# Reading a minibinder interface on a tail assembly chaperone

The target is a tail assembly chaperone from Erysipelotrichaceae, or possibly one domain of it. Its binding site combines strands, helices and loops, with methionines and valines lying among charged side chains.

Target sequence: MEITIKNKTYPLKASFAFLKKIESMDRRTADGTEMDMGLVNAIVMARDTGDMRYLVDLIWALNAGQKPVLERSAVESYLEDECEDPEALLNEVIDFLSRANVCKLRLKKMGIIKEQATENPSLSA

The starting minibinder, 78 residues long: MTEAERSRRAMAAIIEDWSRESSRALEELYERHLRELRESIENGGSATEEDVEEAGRQYPIKQKRFDEFFEALLEAIQ

The two are predicted to dock like this:
């Protein structure tokens, strides 16, 4: 996936660098157990509350390890000034992530990915 | 208690806290959105009574989806 900002094209890749970066944005701990919630929280909050800051986080993290480097402030300015349809962009990002090898299993288990993930109990027995 | 049981209980606690936090964030966004719509109407802005009614219809739907999502997650880790 790619994004063009001010006529410059930046690669977006669902890499392990992406996963490391986005998961570091929300880590939760209880009784010595730690869960990395950054990926799931960003998707759920952007999708269901419309908080564009989570879309910024997703796009910025998707550029991790890629060249040219995309600054977070450039993503913010893009959403403020240039992007015609932020909801369509969000849907494209979520769809891209739903197919990505590094995160689709996690998104499926957390009930976000389709394949009727919300009804993925056992075998729908 | 086994280590696996302790870990599962801790994960459930994390999910429960996340659920409460997410529901509160959604409520705050809805309340702010309603306030902004009403101010726009009062000041002769672009908002209409229909916009207020639509917001009121959408919020319970979104909250119910959160409730169902978090309930399914909690069941899956038991």
């Amino acid at each position: 996936m790619e994004i063009t900002i001010k006529n410059k094209t930046y690669p977006l890749k669902a890499s392990f660098a992406f996963l490391k970066k986005i998961e570091s944005m929300d880590r939760r701990t209880a009784d010595g157990t730690e869960m990395d919630m950054g990926l799931v929280n960003a998707i759920v909050m952007a999708r269901d509350t419309g908080d564009m800051r989570y879309l910024v986080d997703l796009i910025w993290a998707l550029n991790a390890g890629q060249k040219p480097v995309l600054e977070r402030s450039a993503v913010e300015s893009y959403l403020e000034d240039e992007c015609e349809d932020p909801e369509a962009l969000l849907n494209e990002v979520i769809d891209f992530l739903s197919r990505a090898n590094v995160c689709k299993l996690r998104l499926k288990k957390m009930g976000i990915i389709k394949e009727q993930a919300t009804e993925n109990p056992s075998l729908s027995a | 208690m086994t280590e696996a049981e302790r870990s599962r209980r801790a994960m459930a606690a994390i999910i429960e806290d996340w659920s409460r936090e997410s529901s509160r964030a959604l409520e705050e966004l809805y309340e702010r959105h309603l306030r902004e719509l009403r101010e726009s109407i009062e000041n002769g802005g672009s908002a209409t009574e229909e916009d207020v009614e639509e917001a009121g219809r959408q919020y319970p739907i979104k909250q119910k989806r959160f409730d169902e999502f978090f309930e399914a997650l909690l069941e899956a880790i038991q």

All structures and binding outcomes here come from computation, not measurement. Each mutant is built on, and compared with, the best design so far, which we call the reference.

## 1. L29A

In the binder's first helix, L29 only grazes target T49. Would L29A disrupt binding to the target?

No, it is predicted to enhance binding, and this mutant becomes the reference. A29 settles against T49, while binder K62 meets target D48. Binder R65 forms a salt bridge with D48, though it also nears the like charge of target R47. The smaller side chain may let both helices sit closer to the target.

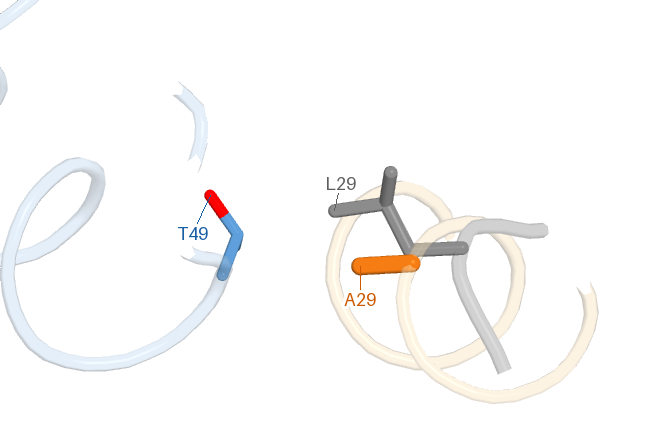
L29A beside target T49, with the old side chain in gray, the new one in orange and target residues in blue. Here and below, any dashes link polar atoms that lie close in one sampled model; the discussion ignores those that don't recur across predictions.

## 2. M11F

Binder M11, in the first helix, rests on target M35. How would M11F change the interaction?

It likely wouldn't change predicted binding, so we keep M11. The ring touches target T33 as well as M35, but the extra contact brings no evident benefit.

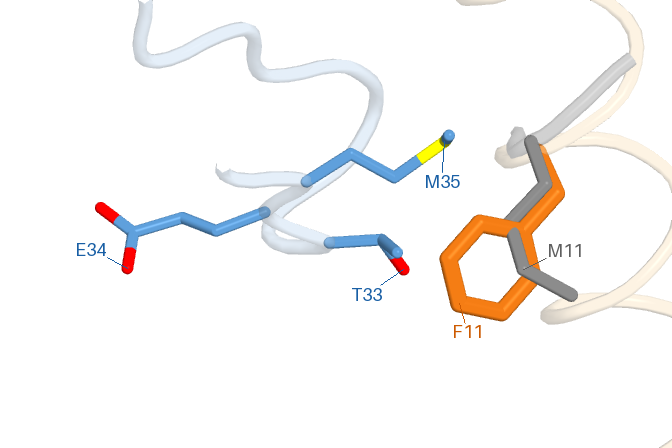
M11F with target T33, E34 and M35.

## 3. A10S

Next door, binder A10 lies against target A30 and T33. If the A10S mutant were made, would it lose its grip?

No, its modelled grip stays about the same, and the reference stands. Serine keeps both contacts and hydrogen-bonds to the backbone of A30, while binder I14 reaches T33. The new bond may only repay the cost of taking the hydroxyl out of water.

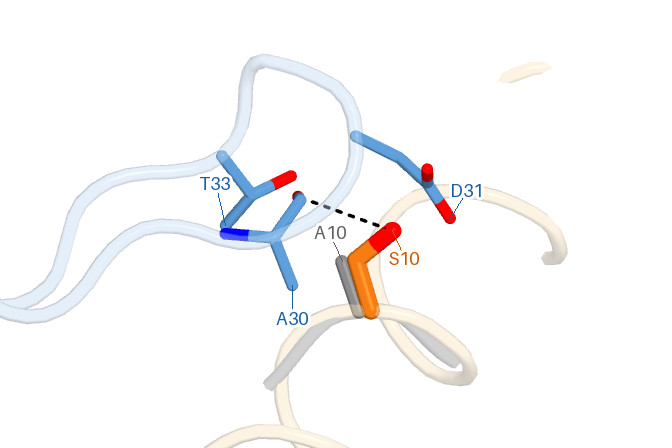
A10S with target A30, D31 and T33.

## 4. F69T

In the binder's second helix, F69 touches a hydrophobic cluster of target V40, V44, M110 and I112. Is binding diminished in the F69T mutant?

No, predicted binding is greatly enhanced, and we carry T69 forward. Threonine gives up the ring's packing and hydrogen-bonds to the backbone of target M110. Binder R6, W18 and A72 gain contacts with target D31, V44 and M110 respectively, while binder F66 leaves target D48. Such scattered changes suggest that the bulky ring was keeping the binder from seating well.

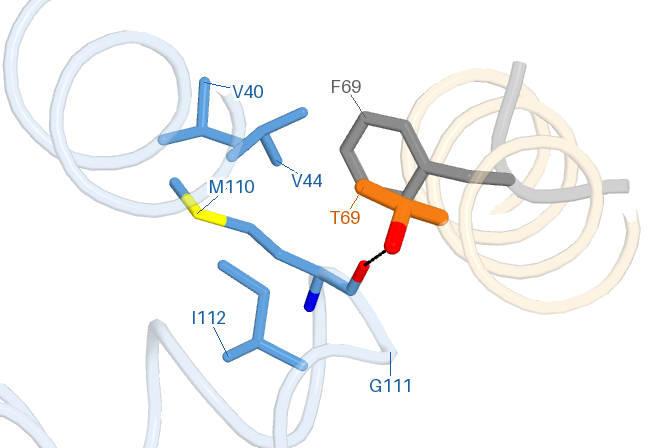
F69T with target V40, V44, M110, G111 and I112.

## 5. W18L

Binder W18, in the first helix, spans target R28, M37, V40, N41 and V44, with a hydrogen bond to N41. Would W18L disrupt binding?

Yes, binding is predicted to suffer, so W18 stays. Leucine still touches R28, M37 and N41, but loses both valines and the hydrogen bond. New contacts from binder A25 to target M45 and from binder F70 to target V44 apparently cannot make up for the broad indole ring.

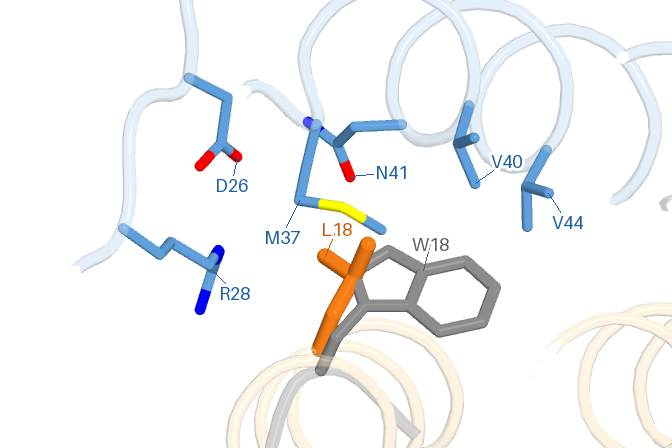
W18L with target R28, M37, V40, N41 and V44.

## 6. L26I/F70R

Binder L26, in the first helix, contacts target D48, while binder F70, in the second, has no lasting partner on the target. How would L26I/F70R change the interaction?

It is predicted to strengthen it, and both replacements enter the reference. I26 still meets D48, and R70 makes no steady contact either. The contacts do not explain the gain, and we cannot credit either replacement alone.

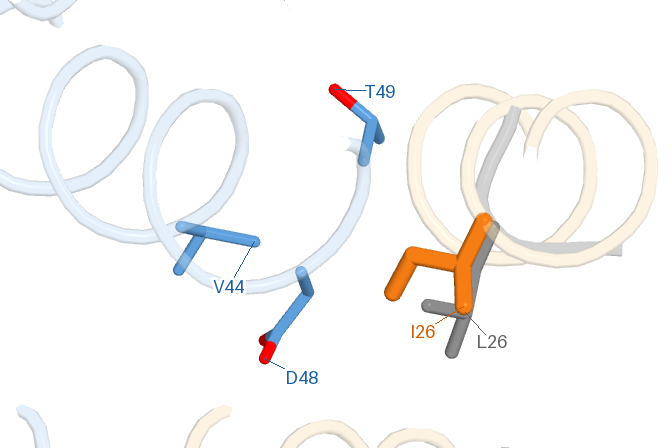
L26I with target V44, D48 and T49.

## 7. W18N

Binder W18 still covers target R28, M37, V40 and V44 and hydrogen-bonds to N41. Would the W18N mutant, with a small polar side chain here, lose its grip?

Yes, its computed grip loosens, and we retain tryptophan. Asparagine reaches only R28 and M37, and a salt bridge between binder E68 and target K114 disappears. Although asparagine can donate a hydrogen bond, it seems too short to supply this one or to cover the valines.

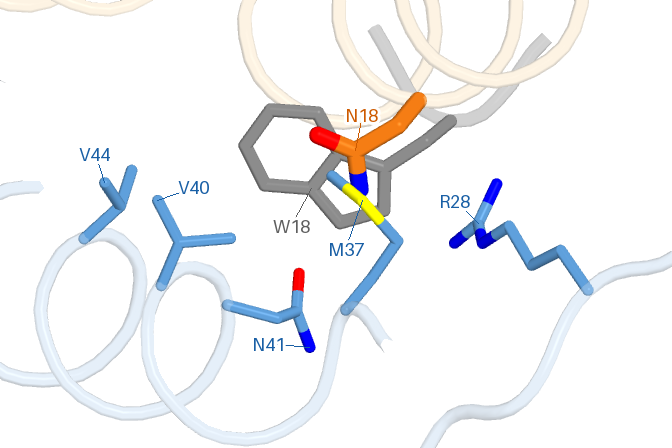
W18N with target R28, M37, V40, N41 and V44.

## 8. R65Y/A76D

In the binder's second helix, R65 forms a salt bridge with target D48 and lies against positively charged target R47. Binder A76 has no regular contact with the target. Is binding diminished in the R65Y/A76D mutant?

No, predicted binding is about level, and neither replacement is kept. Y65 makes no lasting contact, while D76 meets target K109 in a salt bridge. One bridge may offset the other, or neither may matter much.

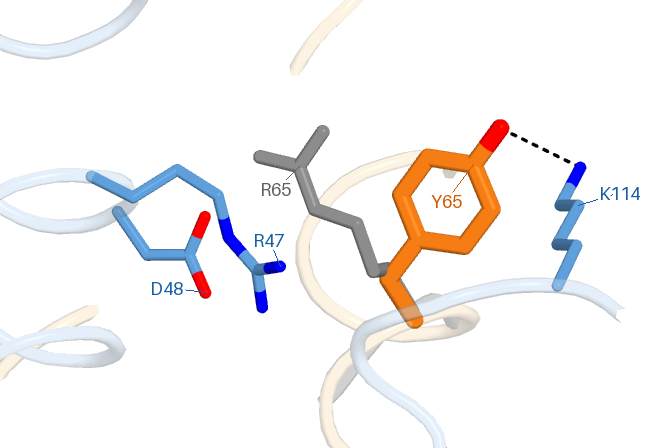
R65Y with target R47, D48 and K114.

## 9. S7K

Early in the binder's first helix, S7 just brushes target T33. Would S7K disrupt binding?

No, binding looks undisturbed in the prediction, and the reference is unchanged. Lysine makes equally faint contact with T33, so its added length and charge probably face the solvent.

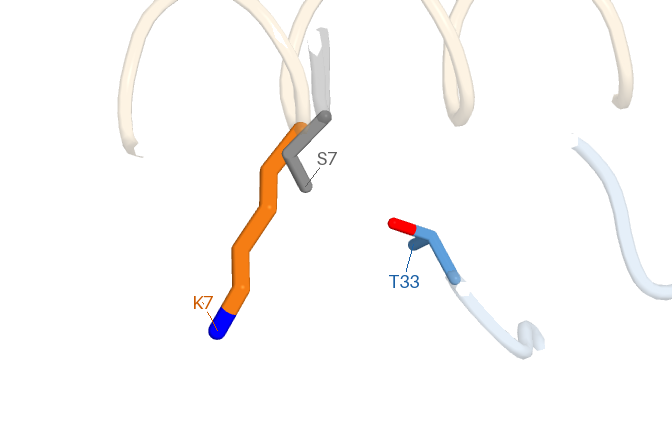
S7K beside target T33.

## 10. F66L

Binder F66, in the second helix, leans on target V44. How would F66L change the interaction?

It would strengthen it, by the prediction, and L66 joins the reference. Leucine only skims V44, but binder K62 gains a hydrogen bond to the backbone of target D48. Removing bulk plausibly lets a neighbouring part of the helix approach more closely.

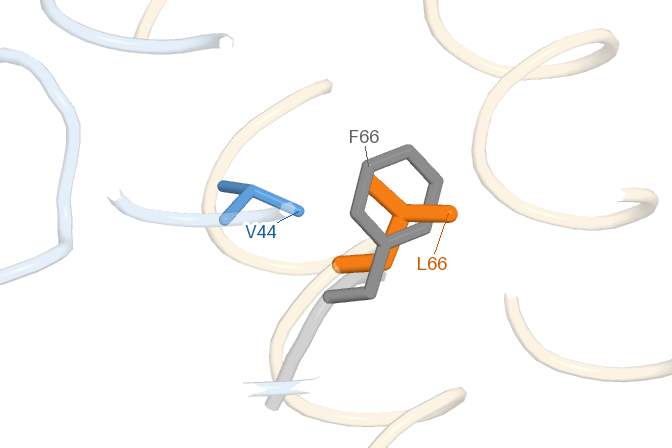
F66L beside target V44.

## 11. R6K/A10M

In the binder's first helix, R6 now hardly reaches target D31, and binder A10 sits against target A30 and T33. If we made R6K/A10M, would the binder lose its grip?

No, its expected grip is much the same, so the reference holds. K6 remains marginal, while M10 keeps alanine's contacts and adds D31. This edge of the site seems to accept a longer side chain without rewarding it.

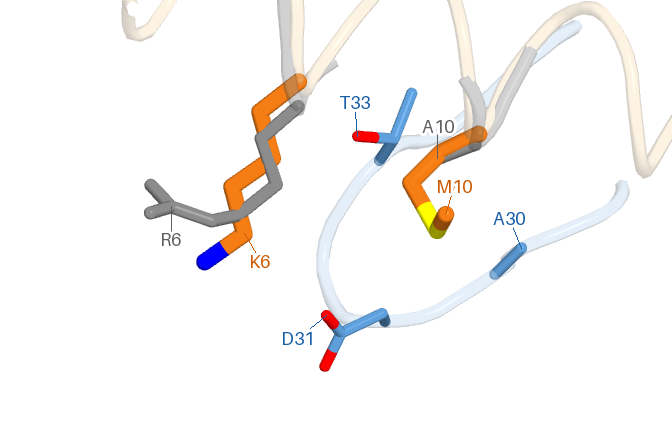
R6K/A10M with target A30, D31 and T33.

## 12. T69I

Binder T69 touches target M110 and hydrogen-bonds to its backbone. Is binding diminished in T69I, which removes the hydroxyl?

No, it is predicted to be essentially undiminished, and with no gain T69 stays. Isoleucine contacts target M110 and I112 without the hydrogen bond, and binder I14 loses touch with target M37. The bond therefore looks dispensable, which suggests that F69T helps mainly by exchanging a large ring for a compact, branched side chain.

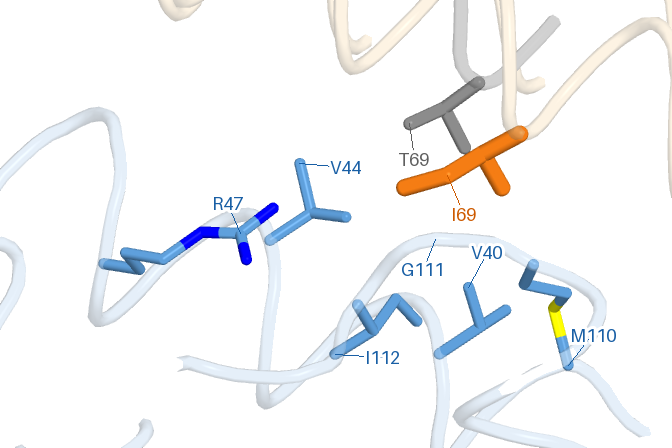
T69I with target V40, V44, M110 and I112.

## 13. A25L

Binder A25, in the first helix, touches target M45. Would A25L disrupt binding?

No, modelled binding is about as before, and we keep alanine. Leucine meets the same methionine and finds no further partner, so a methyl group appears sufficient.

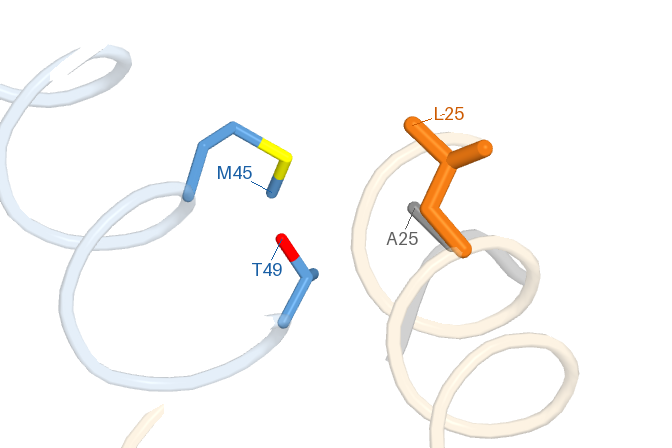
A25L with target M45 and T49.

## 14. S7A

Binder S7 has only its glancing contact with target T33. How would S7A change the interaction?

It likely wouldn't, according to the prediction, and S7 remains. Alanine brushes T33 just as lightly. With serine, lysine and alanine faring alike, this position probably contributes little.

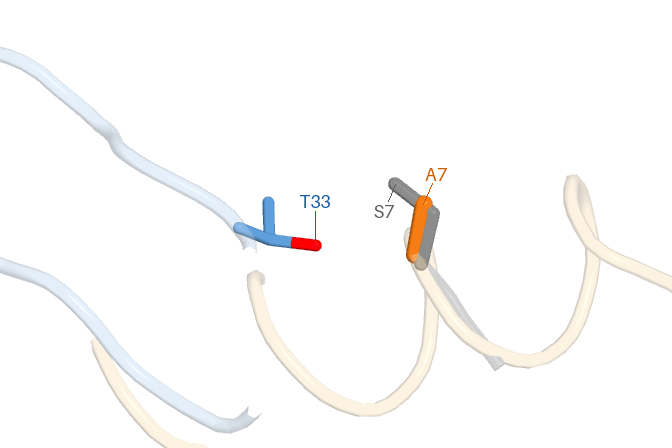
S7A beside target T33.

## 15. I26N

Binder I26 rests against target D48. If the I26N mutant were made, would it lose its grip?

Yes, its predicted grip loosens, so the reference keeps isoleucine. Asparagine makes only fleeting contact with target D48 and T49. Even beside a charged residue, this position seems to need nonpolar packing, which may also steady the binder's own helices.

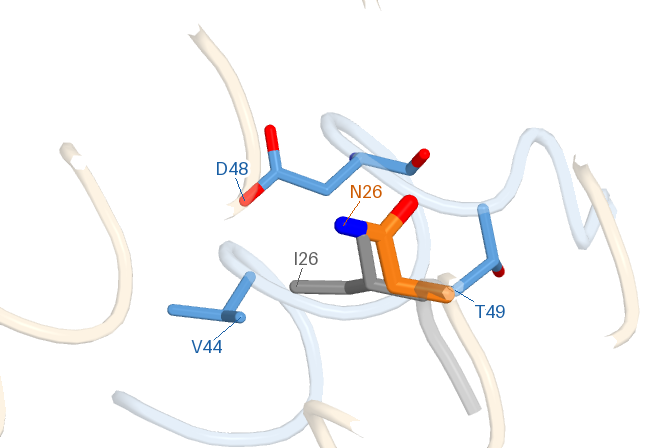
I26N with target V44, D48 and T49.

## 16. R65Q

Binder R65 still pairs with target D48 while lying against target R47. Is binding diminished in the uncharged R65Q mutant?

No, computed binding is about equal, and R65 is retained. Glutamine scarcely reaches either residue, and binder I14 loses its contact with target M37. Losing the attraction to D48 may be balanced by relief from the repulsion of R47, a reading that also fits R65Y/A76D.

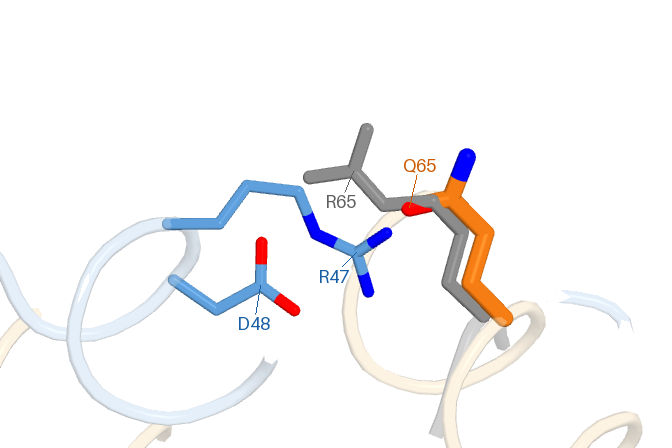
R65Q with target R47 and D48.

## 17. I14Y

Binder I14, in the first helix, nestles among target R28, T29, A30, M35 and M37, mostly strand residues. Would I14Y disrupt binding?

Yes, predicted binding is severely disrupted, and I14 stays. Tyrosine keeps R28, M35 and M37 but loses T29 and A30. Binder A10 also parts from target T33, and binder W18 from target R28, although binder L73 gains target M37. The ring is probably too large for this spot and pushes the helix off the strands.

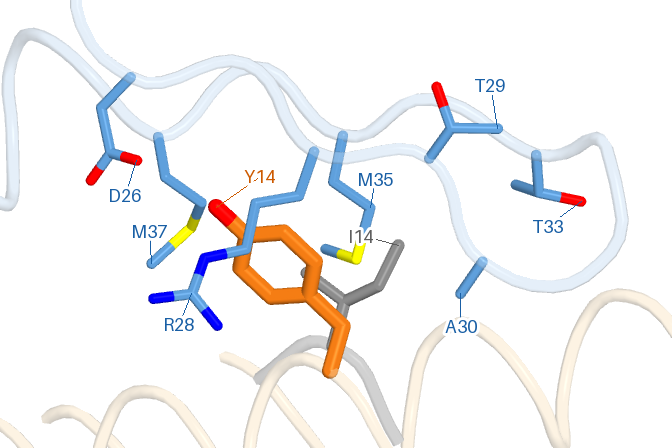
I14Y with target R28, T29, A30, T33, M35 and M37.

## What the target asks of a binder

The best design overall carries L26I/L29A/F66L/F69T/F70R. It is predicted to bind far better than the start, with a confidently modelled interface.

Its sequence: MTEAERSRRAMAAIIEDWSRESSRAIEEAYERHLRELRESIENGGSATEEDVEEAGRQYPIKQKRLDETREALLEAIQ

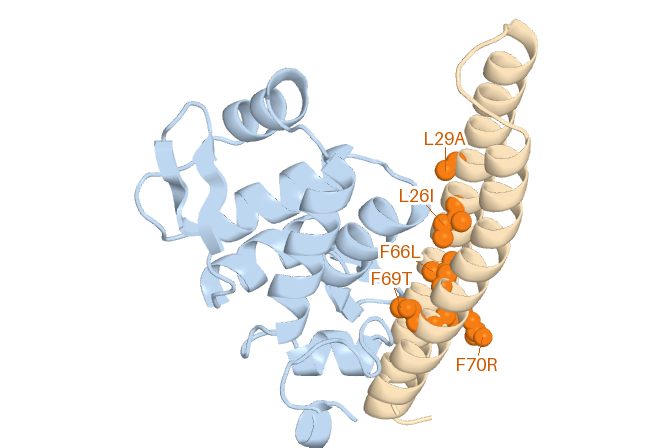
The final complex, with the target in pale blue, the binder in pale orange and side chains that differ from the start as orange spheres.

In the binder's first helix, the predictions favor three anchors. Position 14 suits a compact, branched hydrophobic residue against the target's strands. Position 18 suits tryptophan, which covers target M37, V40 and V44 and hydrogen-bonds to N41. Position 26 suits an aliphatic side chain against target D48.

Around target V44, T49 and M110, the predictions favor modest size: alanine at binder position 29, leucine at 66, and threonine or isoleucine at 69. These appear to let the helices settle, with binder K62 reaching target D48. Binder positions 6, 7, 10, 11, 25, 65 and 76 tolerate the replacements tried, with no predicted gain.

The predictions argue against tyrosine at binder position 14, shorter side chains at 18, asparagine at 26, leucine at 29 and phenylalanine at 66 or 69. A side chain with many contacts can still be a poor choice if it keeps the rest of the binder from fitting.